The surface that this nanobody covers on a cadherin domain of human Cadherin-23 is a stretch of beta strands and the loops around them, one of which is rich in proline.

Target sequence: SPQYQLLTVPEHSPRGTLVGNVTGAVDADEGPNAIVYYFIAAGNEEKNFHLQPDGCLLVLRDLDREREAIFSFIVKASSNRSWTPPRGPSPTLDLVADLTLQEVRVVLEDINDQPPRF

Starting nanobody: QVQLQESGGGLVQPGGSLRLSCAASGFTISDRLMYWVRQAPEKGLEWVSTIFDDGSLTYYKESVKGRFTVSRDNAKNTLYLQMNSLKPEDAAQYYCATERTNSHGYLFRYRGQGTQVTVSS

The predicted pose of the binder on its target:
Amino acid sequence: SPQYQLLTVPEHSPRGTLVGNVTGAVDADEGPNAIVYYFIAAGNEEKNFHLQPDGCLLVLRDLDREREAIFSFIVKASSNRSWTPPRGPSPTLDLVADLTLQEVRVVLEDINDQPPRF
Amino acid sequence: QVQLQESGGGLVQPGGSLRLSCAASGFTISDRLMYWVRQAPEKGLEWVSTIFDDGSLTYYKESVKGRFTVSRDNAKNTLYLQMNSLKPEDAAQYYCATERTNSHGYLFRYRGQGTQVTVSS
Repeated sequence: SPQYQLLTVPEHSPRGTLVGNVTGAVDADEGPNAIVYYFIAAGNEEKNFHLQPDGCLLVLRDLDREREAIFSFIVKASSNRSWTPPRGPSPTLDLVADLTLQEVRVVLEDINDQPPRF
Repeated sequence: QVQLQESGGGLVQPGGSLRLSCAASGFTISDRLMYWVRQAPEKGLEWVSTIFDDGSLTYYKESVKGRFTVSRDNAKNTLYLQMNSLKPEDAAQYYCATERTNSHGYLFRYRGQGTQVTVSS
């Protein structure tokens, strides 16, 4: 099965539009009442999106399907009880070994929906 | 040197109000998203609110929505949190925070020393 979460949003959505919620992380070490925070670990260098700590993914810039129709980035889940900033430069990301990582893909929808023609 | 300084905390009764301030120095807040976070004893950091760089969009943790209002004055390089209808569960050390993406991209990397909010009857 795929190890990514698929979200969609119309192209040219206003800044602040909710794309969706990044979900699926569970902090087994902290129990059911633990607060899990999400952040983008890689793949959002153009700052097209903003990820709220609660997992709400928002549009940050005007996005044009003709320029780029699919975006992909890696989200990391972190417990607020065991939150420790990593030391040094960018971490090595291993989507297979690290269960706190999740790939997210955002597909832009075409807002100019015209009927089919012969 | 990047520094954030929170103030305005204190002791209030349930239902009371407080207004927190966060003064930034060593950088300007006008080009970045700012956050309020809080920490109760024996708990981790809890996100409270986000405000976009121009103040046009604000977001709140569900449990404070309608009671708290975040605002900013970019000319004064200052962030505010108006807290109304305070509840015992709102008692915590409150921090303003921002991120500056360099090699890490972490939320809450830059925050001040905090200001204490205590709610008791």

All structures and outcomes here come from computation, and none has been measured in an experiment. Residues are numbered sequentially along each chain, not by an antibody scheme, and belong to the binder unless marked as the target's. Each variant is made from the best design so far, called the reference, and compared with it.

Problem: What does R109P, in CDR3, do to the starting design?

Solution: Predicted affinity rises, and this variant becomes the reference. Neither arginine nor proline holds a steady contact with the target here, but framework L45 gains a hydrogen bond between its backbone and that of target N80. Proline restricts the backbone, so it may help indirectly by shaping CDR3.

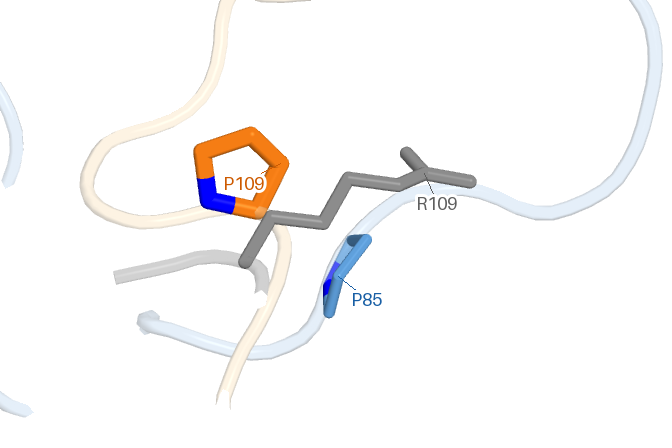
R109P beside target P85, with the old side chain in gray, the new one in orange and the target in blue. Throughout, dashed lines are the polar contacts of just the one model drawn; the discussion ignores those that don't recur across predictions.

Problem: How do L57D in CDR2 and F108Y in CDR3 fare together?

Solution: The variant is expected to be a far weaker binder and is set aside. In the reference, L57 grazes target R15 and G16, while F108 rests on target W83. The variant cannot be placed reliably on the target. Both replacements add polarity, but their effects cannot be separated.

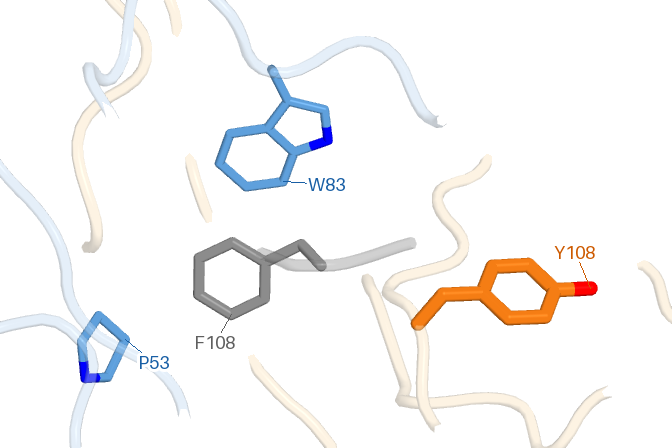
F108Y overlaid on the reference pose, with target P53 and W83.

Problem: What follows from S56Q in CDR2?

Solution: The replacement is predicted to be harmless but brings no real gain, so S56 stays. Neither side chain makes a lasting contact with the target, which probably explains why the extra length matters so little.

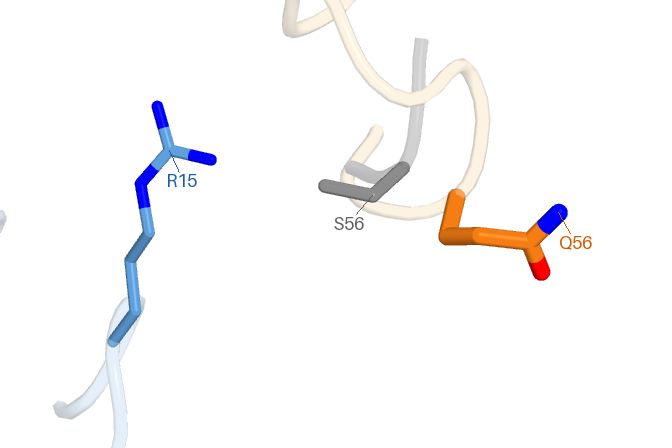
S56Q, shown with target R15.

Problem: What happens when L33T in CDR1 is combined with F108L in CDR3?

Solution: Predicted affinity falls sharply, and neither replacement is kept. L33 lies against target H50, which the shorter threonine hardly reaches. Position 108 trades target W83 for target P85. The binder shifts and picks up some packing elsewhere, but loses the backbone hydrogen bonds from L45 to target N80 and from W47 to target Y37. Either smaller side chain could have unsettled the fit.

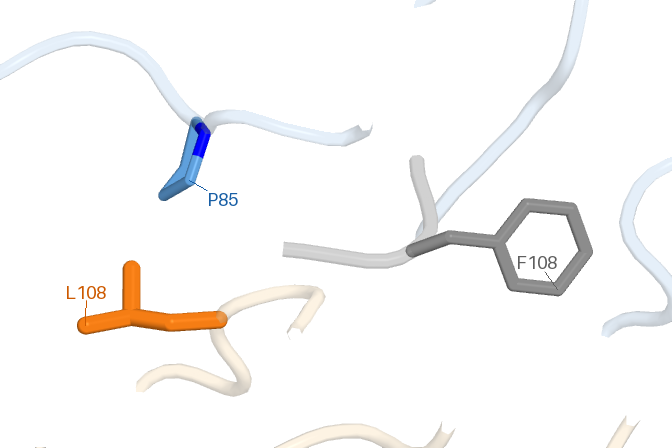
F108L near target P85, with the earlier binder overlaid on the new pose.

Problem: How does the design respond to L107N in CDR3?

Solution: It outperforms the reference in silico, so N107 is carried forward with P109. Leucine touched target P53, whereas asparagine sits against target A41, hydrogen bonds to the backbone of target I40 and pairs its own backbone with that of target A41. The binder moves, giving up its hydrogen bonds to target N80 and Y37, while L33, L45 and F52 gain packing with target L60, Y37 and G16, respectively. A small polar residue seems to suit the available backbone groups of this target strand.

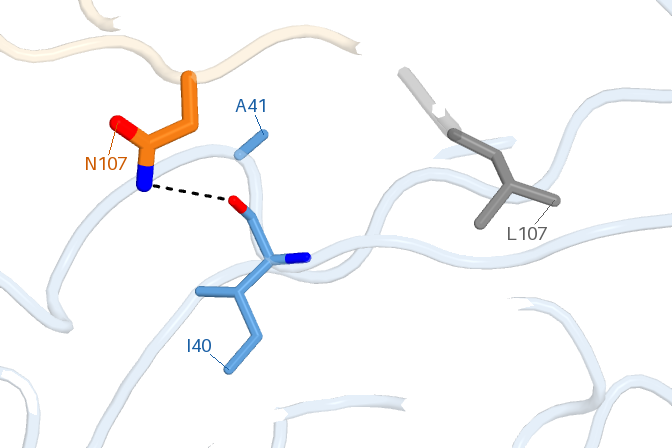
L107N with target I40 and A41, the earlier binder superimposed on the new pose.

Problem: What is the effect of Y59H in CDR2 together with H104Y in CDR3?

Solution: The pair is predicted to be very harmful, and the reference stands. Y59 had hydrogen bonded to the backbone of target G16 and leaned on target L58, while H104 had met target G88 and P89. No dependable pose emerges for the variant. Histidine may be too short to stand in for Y59, though the larger ring at 104 could also contribute.

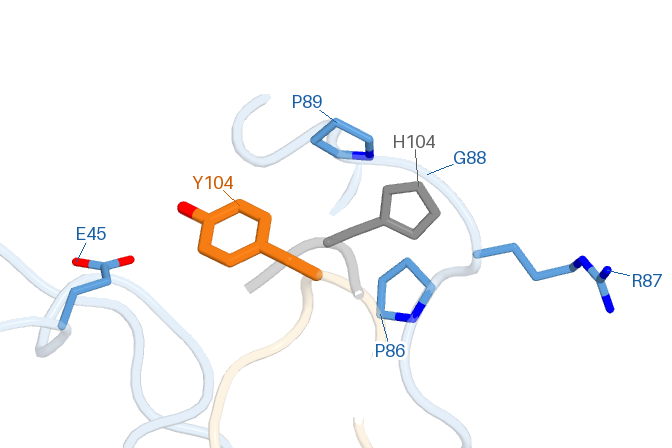
H104Y placed on the reference pose, with target E45 and P86 through P89.

Problem: Where do R32H and Y35N, both in CDR1, leave the design?

Solution: Predicted affinity is higher, and both replacements enter the reference. Position 32 has no stable target contact before or after, and position 35 touches target P53 as either residue. Framework Q39 gains a contact with target N80. The smaller asparagine might let the binder settle more comfortably, but the contacts explain little, and neither replacement can be credited alone.

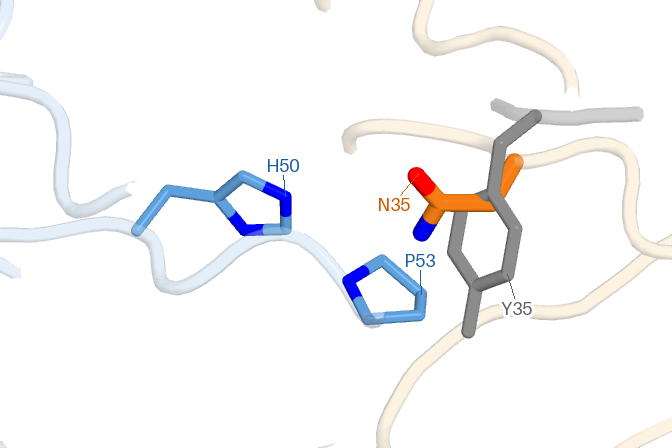
Y35N beside target H50 and P53.

Problem: What comes of pairing N35V in CDR1 with D54E in CDR2?

Solution: This variant underperforms by a wide margin in silico and is dropped. In the reference, N35 meets target P53 and D54 forms a salt bridge with target R15; the variant's placement is too uncertain to read. Valine removes a polar group, and glutamate keeps the charge but carries it farther out. Either could be responsible.

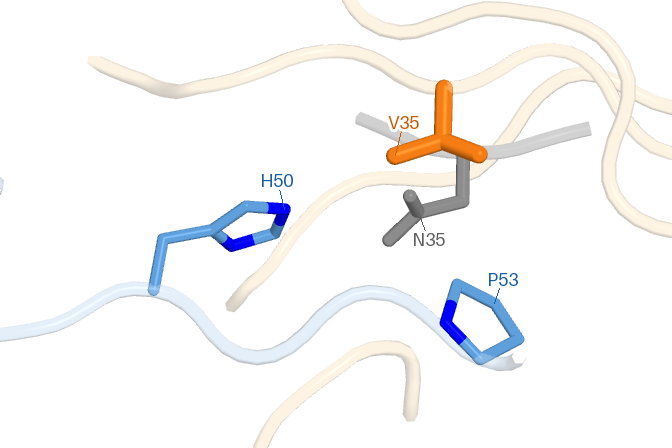
N35V, shown with target H50 and P53.

Problem: How does N35Y in CDR1 fare alongside A97M at the base of CDR3?

Solution: Predicted affinity is lower, so N35 and A97 remain. Tyrosine still touches target P53, but methionine loses the contact that alanine made with target W83. The binder shifts, parting Y106 from target A41 and P86, and Q39 from target N80. Both replacements add bulk, so crowding at either position is plausible.

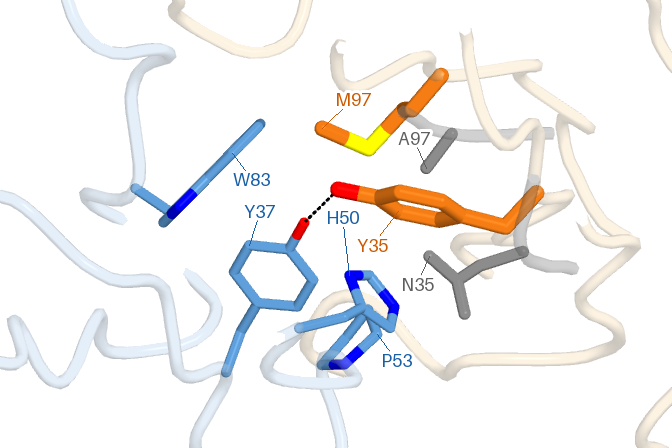
N35Y and A97M among target Y37, H50, P53 and W83.

Problem: What does Y59L in CDR2 do on its own?

Solution: A much weaker binder is expected, and Y59 is retained. The modelling finds no convincing pose. Leucine is hydrophobic enough for a neighbor such as target L58, but lacks the ring and hydroxyl that presumably let tyrosine reach the backbone of target G16.

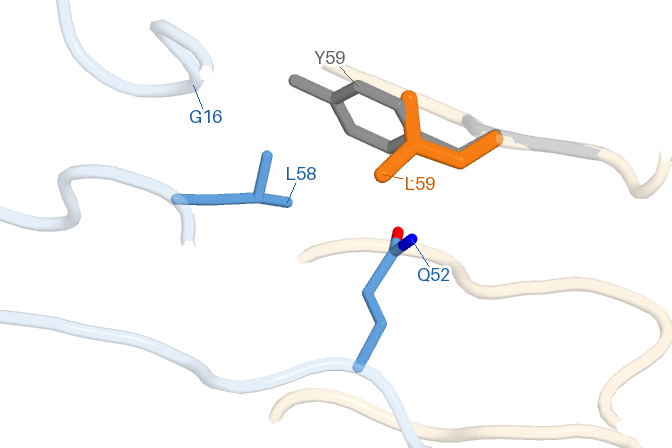
Y59L overlaid on the reference pose, with target G16, Q52 and L58.

Problem: And what of Y59W at the same position?

Solution: Predicted affinity falls steeply, leaving the reference unchanged. Tryptophan spreads over target G16, L58 and L60 but makes no hydrogen bond to target G16. As the binder shifts, L45 gains target I35, but T50 loses its hydrogen bond to target Q52, and L33 and Q39 leave target L60 and N80. Taken with the leucine result, this suggests that the site needs tyrosine's particular size and hydroxyl more than it needs hydrophobic area.

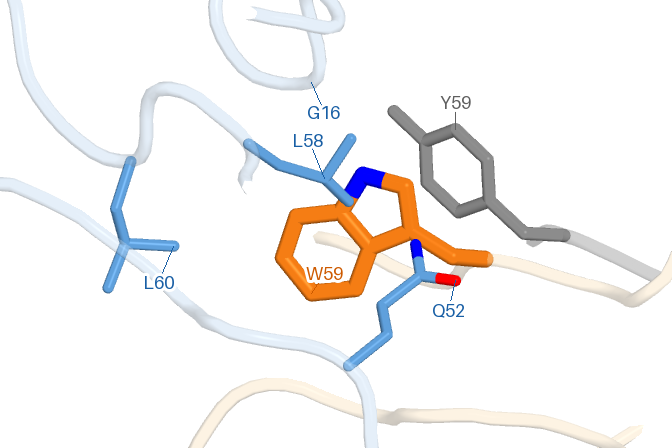
Y59W with target G16, Q52, L58 and L60.

Problem: How does D54Y in CDR2 compare with the reference?

Solution: It is predicted to be very harmful and is not adopted. Tyrosine cannot reproduce the salt bridge from aspartate to target R15, and the variant has no trustworthy pose. A short acidic side chain appears to suit this spot, in keeping with the earlier variant containing glutamate, although that one also altered position 35.

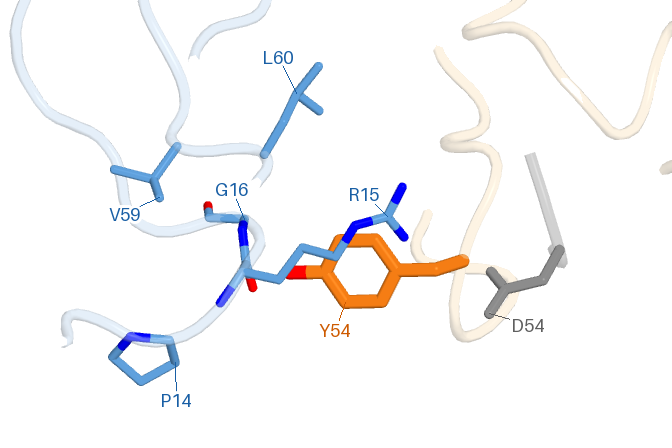
D54Y placed on the reference pose, near target P14, R15, G16, V59 and L60.

Problem: What happens with Y106R in CDR3?

Solution: Predicted affinity is far lower, so Y106 stays. The tyrosine nestles among target A41, P86, P91 and L93. Arginine instead touches target P85 and P91 and hydrogen bonds to the backbone of target G88, while T50 loses its hold on target Q52 and Q39 leaves target N80. The new hydrogen bond apparently cannot make up for taking an aromatic ring out of a nonpolar patch.

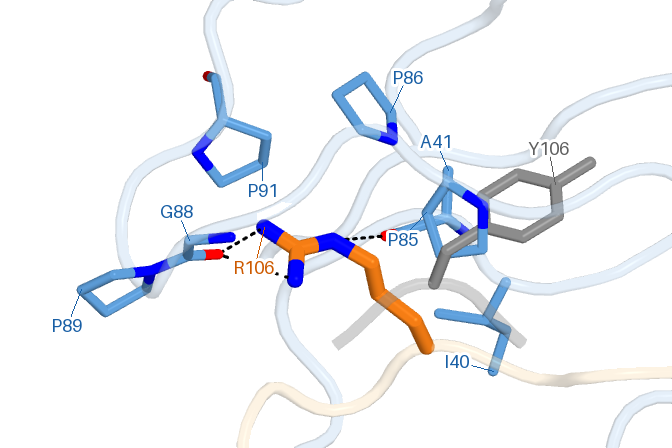
Y106R with target A41, P85, P86, G88 and P91, the earlier binder overlaid on the new pose.

Problem: What is the result of H104Q in CDR3?

Solution: Predicted affinity is about the same, and the reference keeps H104. Histidine only brushes target S90, whereas glutamine lies against it and hydrogen bonds to both its side chain and its backbone. Y106 also gains target S90, and Q39 loses target N80. Hydrogen bonds to a loop may yield little if they merely replace bonds to water.

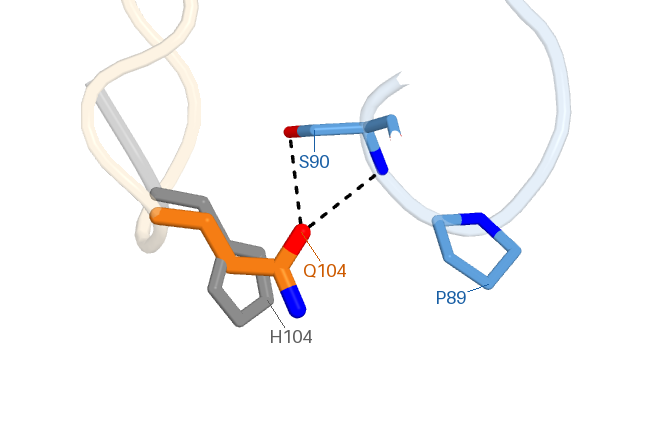
H104Q beside target P89 and S90.

Problem: How does Y110D, at the end of CDR3, affect the design?

Solution: The variant is expected to be a far weaker binder and is discarded. Y110 rests against target P85, and with aspartate there the complex cannot be modelled with confidence. Aromatic rings pair well with proline, so a short charged group is probably a poor substitute.

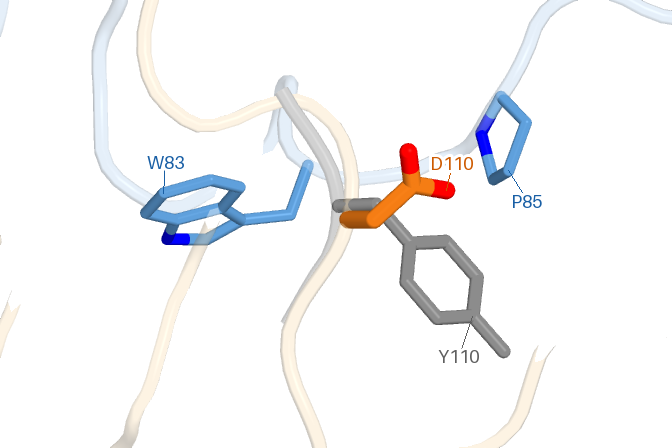
Y110D superimposed on the reference pose, with target W83 and P85.

Problem: What do N35Y in CDR1 and N107L in CDR3 do in combination?

Solution: The variant greatly underperforms in silico, and both asparagines are retained. Position 35 leaves target P53 and only skims target H50. Position 107 exchanges its hydrogen bonds with target I40 and A41 for packing against target W83. In the shifted pose, W47 regains its hydrogen bond to target Y37, but Q39, L45 and A97 lose contacts with target N80, Y37 and W83, respectively. This agrees with the earlier result for L107N, though it does not isolate position 35.

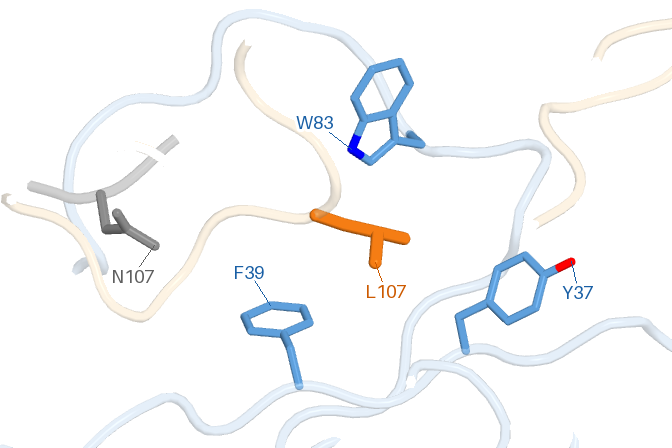
N107L with target Y37, F39 and W83, the earlier binder overlaid on the new pose.

Problem: What does P109V in CDR3 change?

Solution: Predicted affinity falls a long way, and P109 stays. Although it had no steady contact when introduced, the proline in the present reference sits against target Y37, F39 and W83. The valine variant yields no reliable pose. Since valine is also small and nonpolar, proline's ring shape and backbone constraint are likely to be what matter.

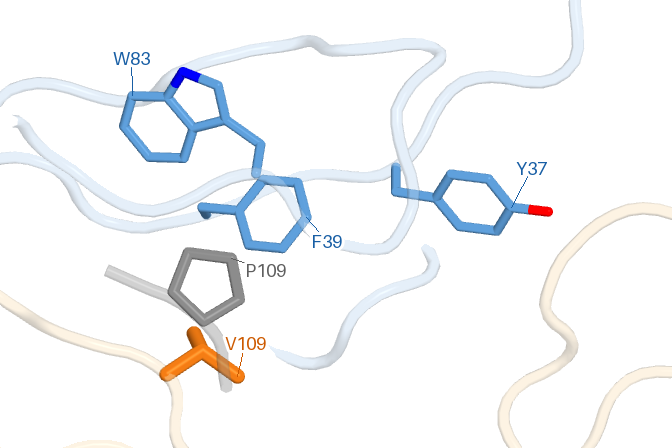
P109V among target Y37, F39 and W83.

The best design of the series carries R32H, Y35N, L107N and R109P. It is expected to be a far stronger binder than the starting nanobody, and its interface is modelled with moderate confidence.

Its sequence: QVQLQESGGGLVQPGGSLRLSCAASGFTISDHLMNWVRQAPEKGLEWVSTIFDDGSLTYYKESVKGRFTVSRDNAKNTLYLQMNSLKPEDAAQYYCATERTNSHGYNFPYRGQGTQVTVSS

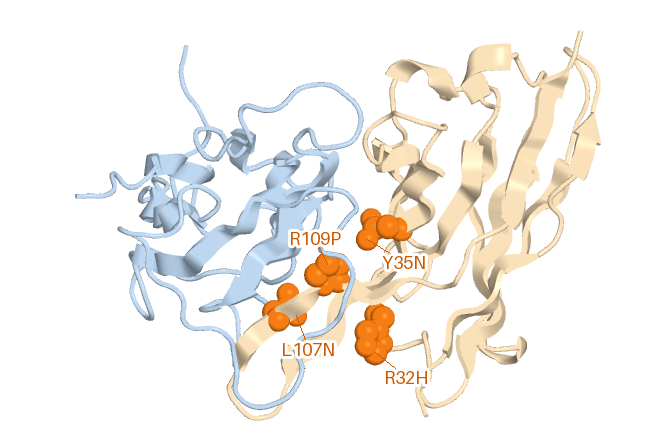
The whole final complex, with the target in pale blue, the binder in pale orange and the side chains that differ from the start as orange spheres.

Against this target, the predictions favor a CDR3 that combines nonpolar rings with a polar anchor. They prefer proline at 109 against target Y37, F39 and W83, tyrosines at 106 and 110 along the target's proline-rich loop, and asparagine at 107 for the backbone of target I40 and A41. In CDR2 they favor tyrosine at 59 for target G16 and L58, and aspartate at 54, which joins D53 in pairing with target R15.

Support for L33, N35, A97 and F108 is less direct, because these positions changed only in paired replacements. T50, F52 and framework L45 and W47 also line the modelled interface but were not varied. Positions 56 and 104 each tolerate glutamine.

The predictions argue against putting charge in place of the rings at 106 and 110, removing the acid at 54, replacing Y59 or P109, or enlarging 35 and 97 together. An added hydrogen bond or broader packing at one position does not by itself raise predicted affinity, especially when contacts elsewhere are lost.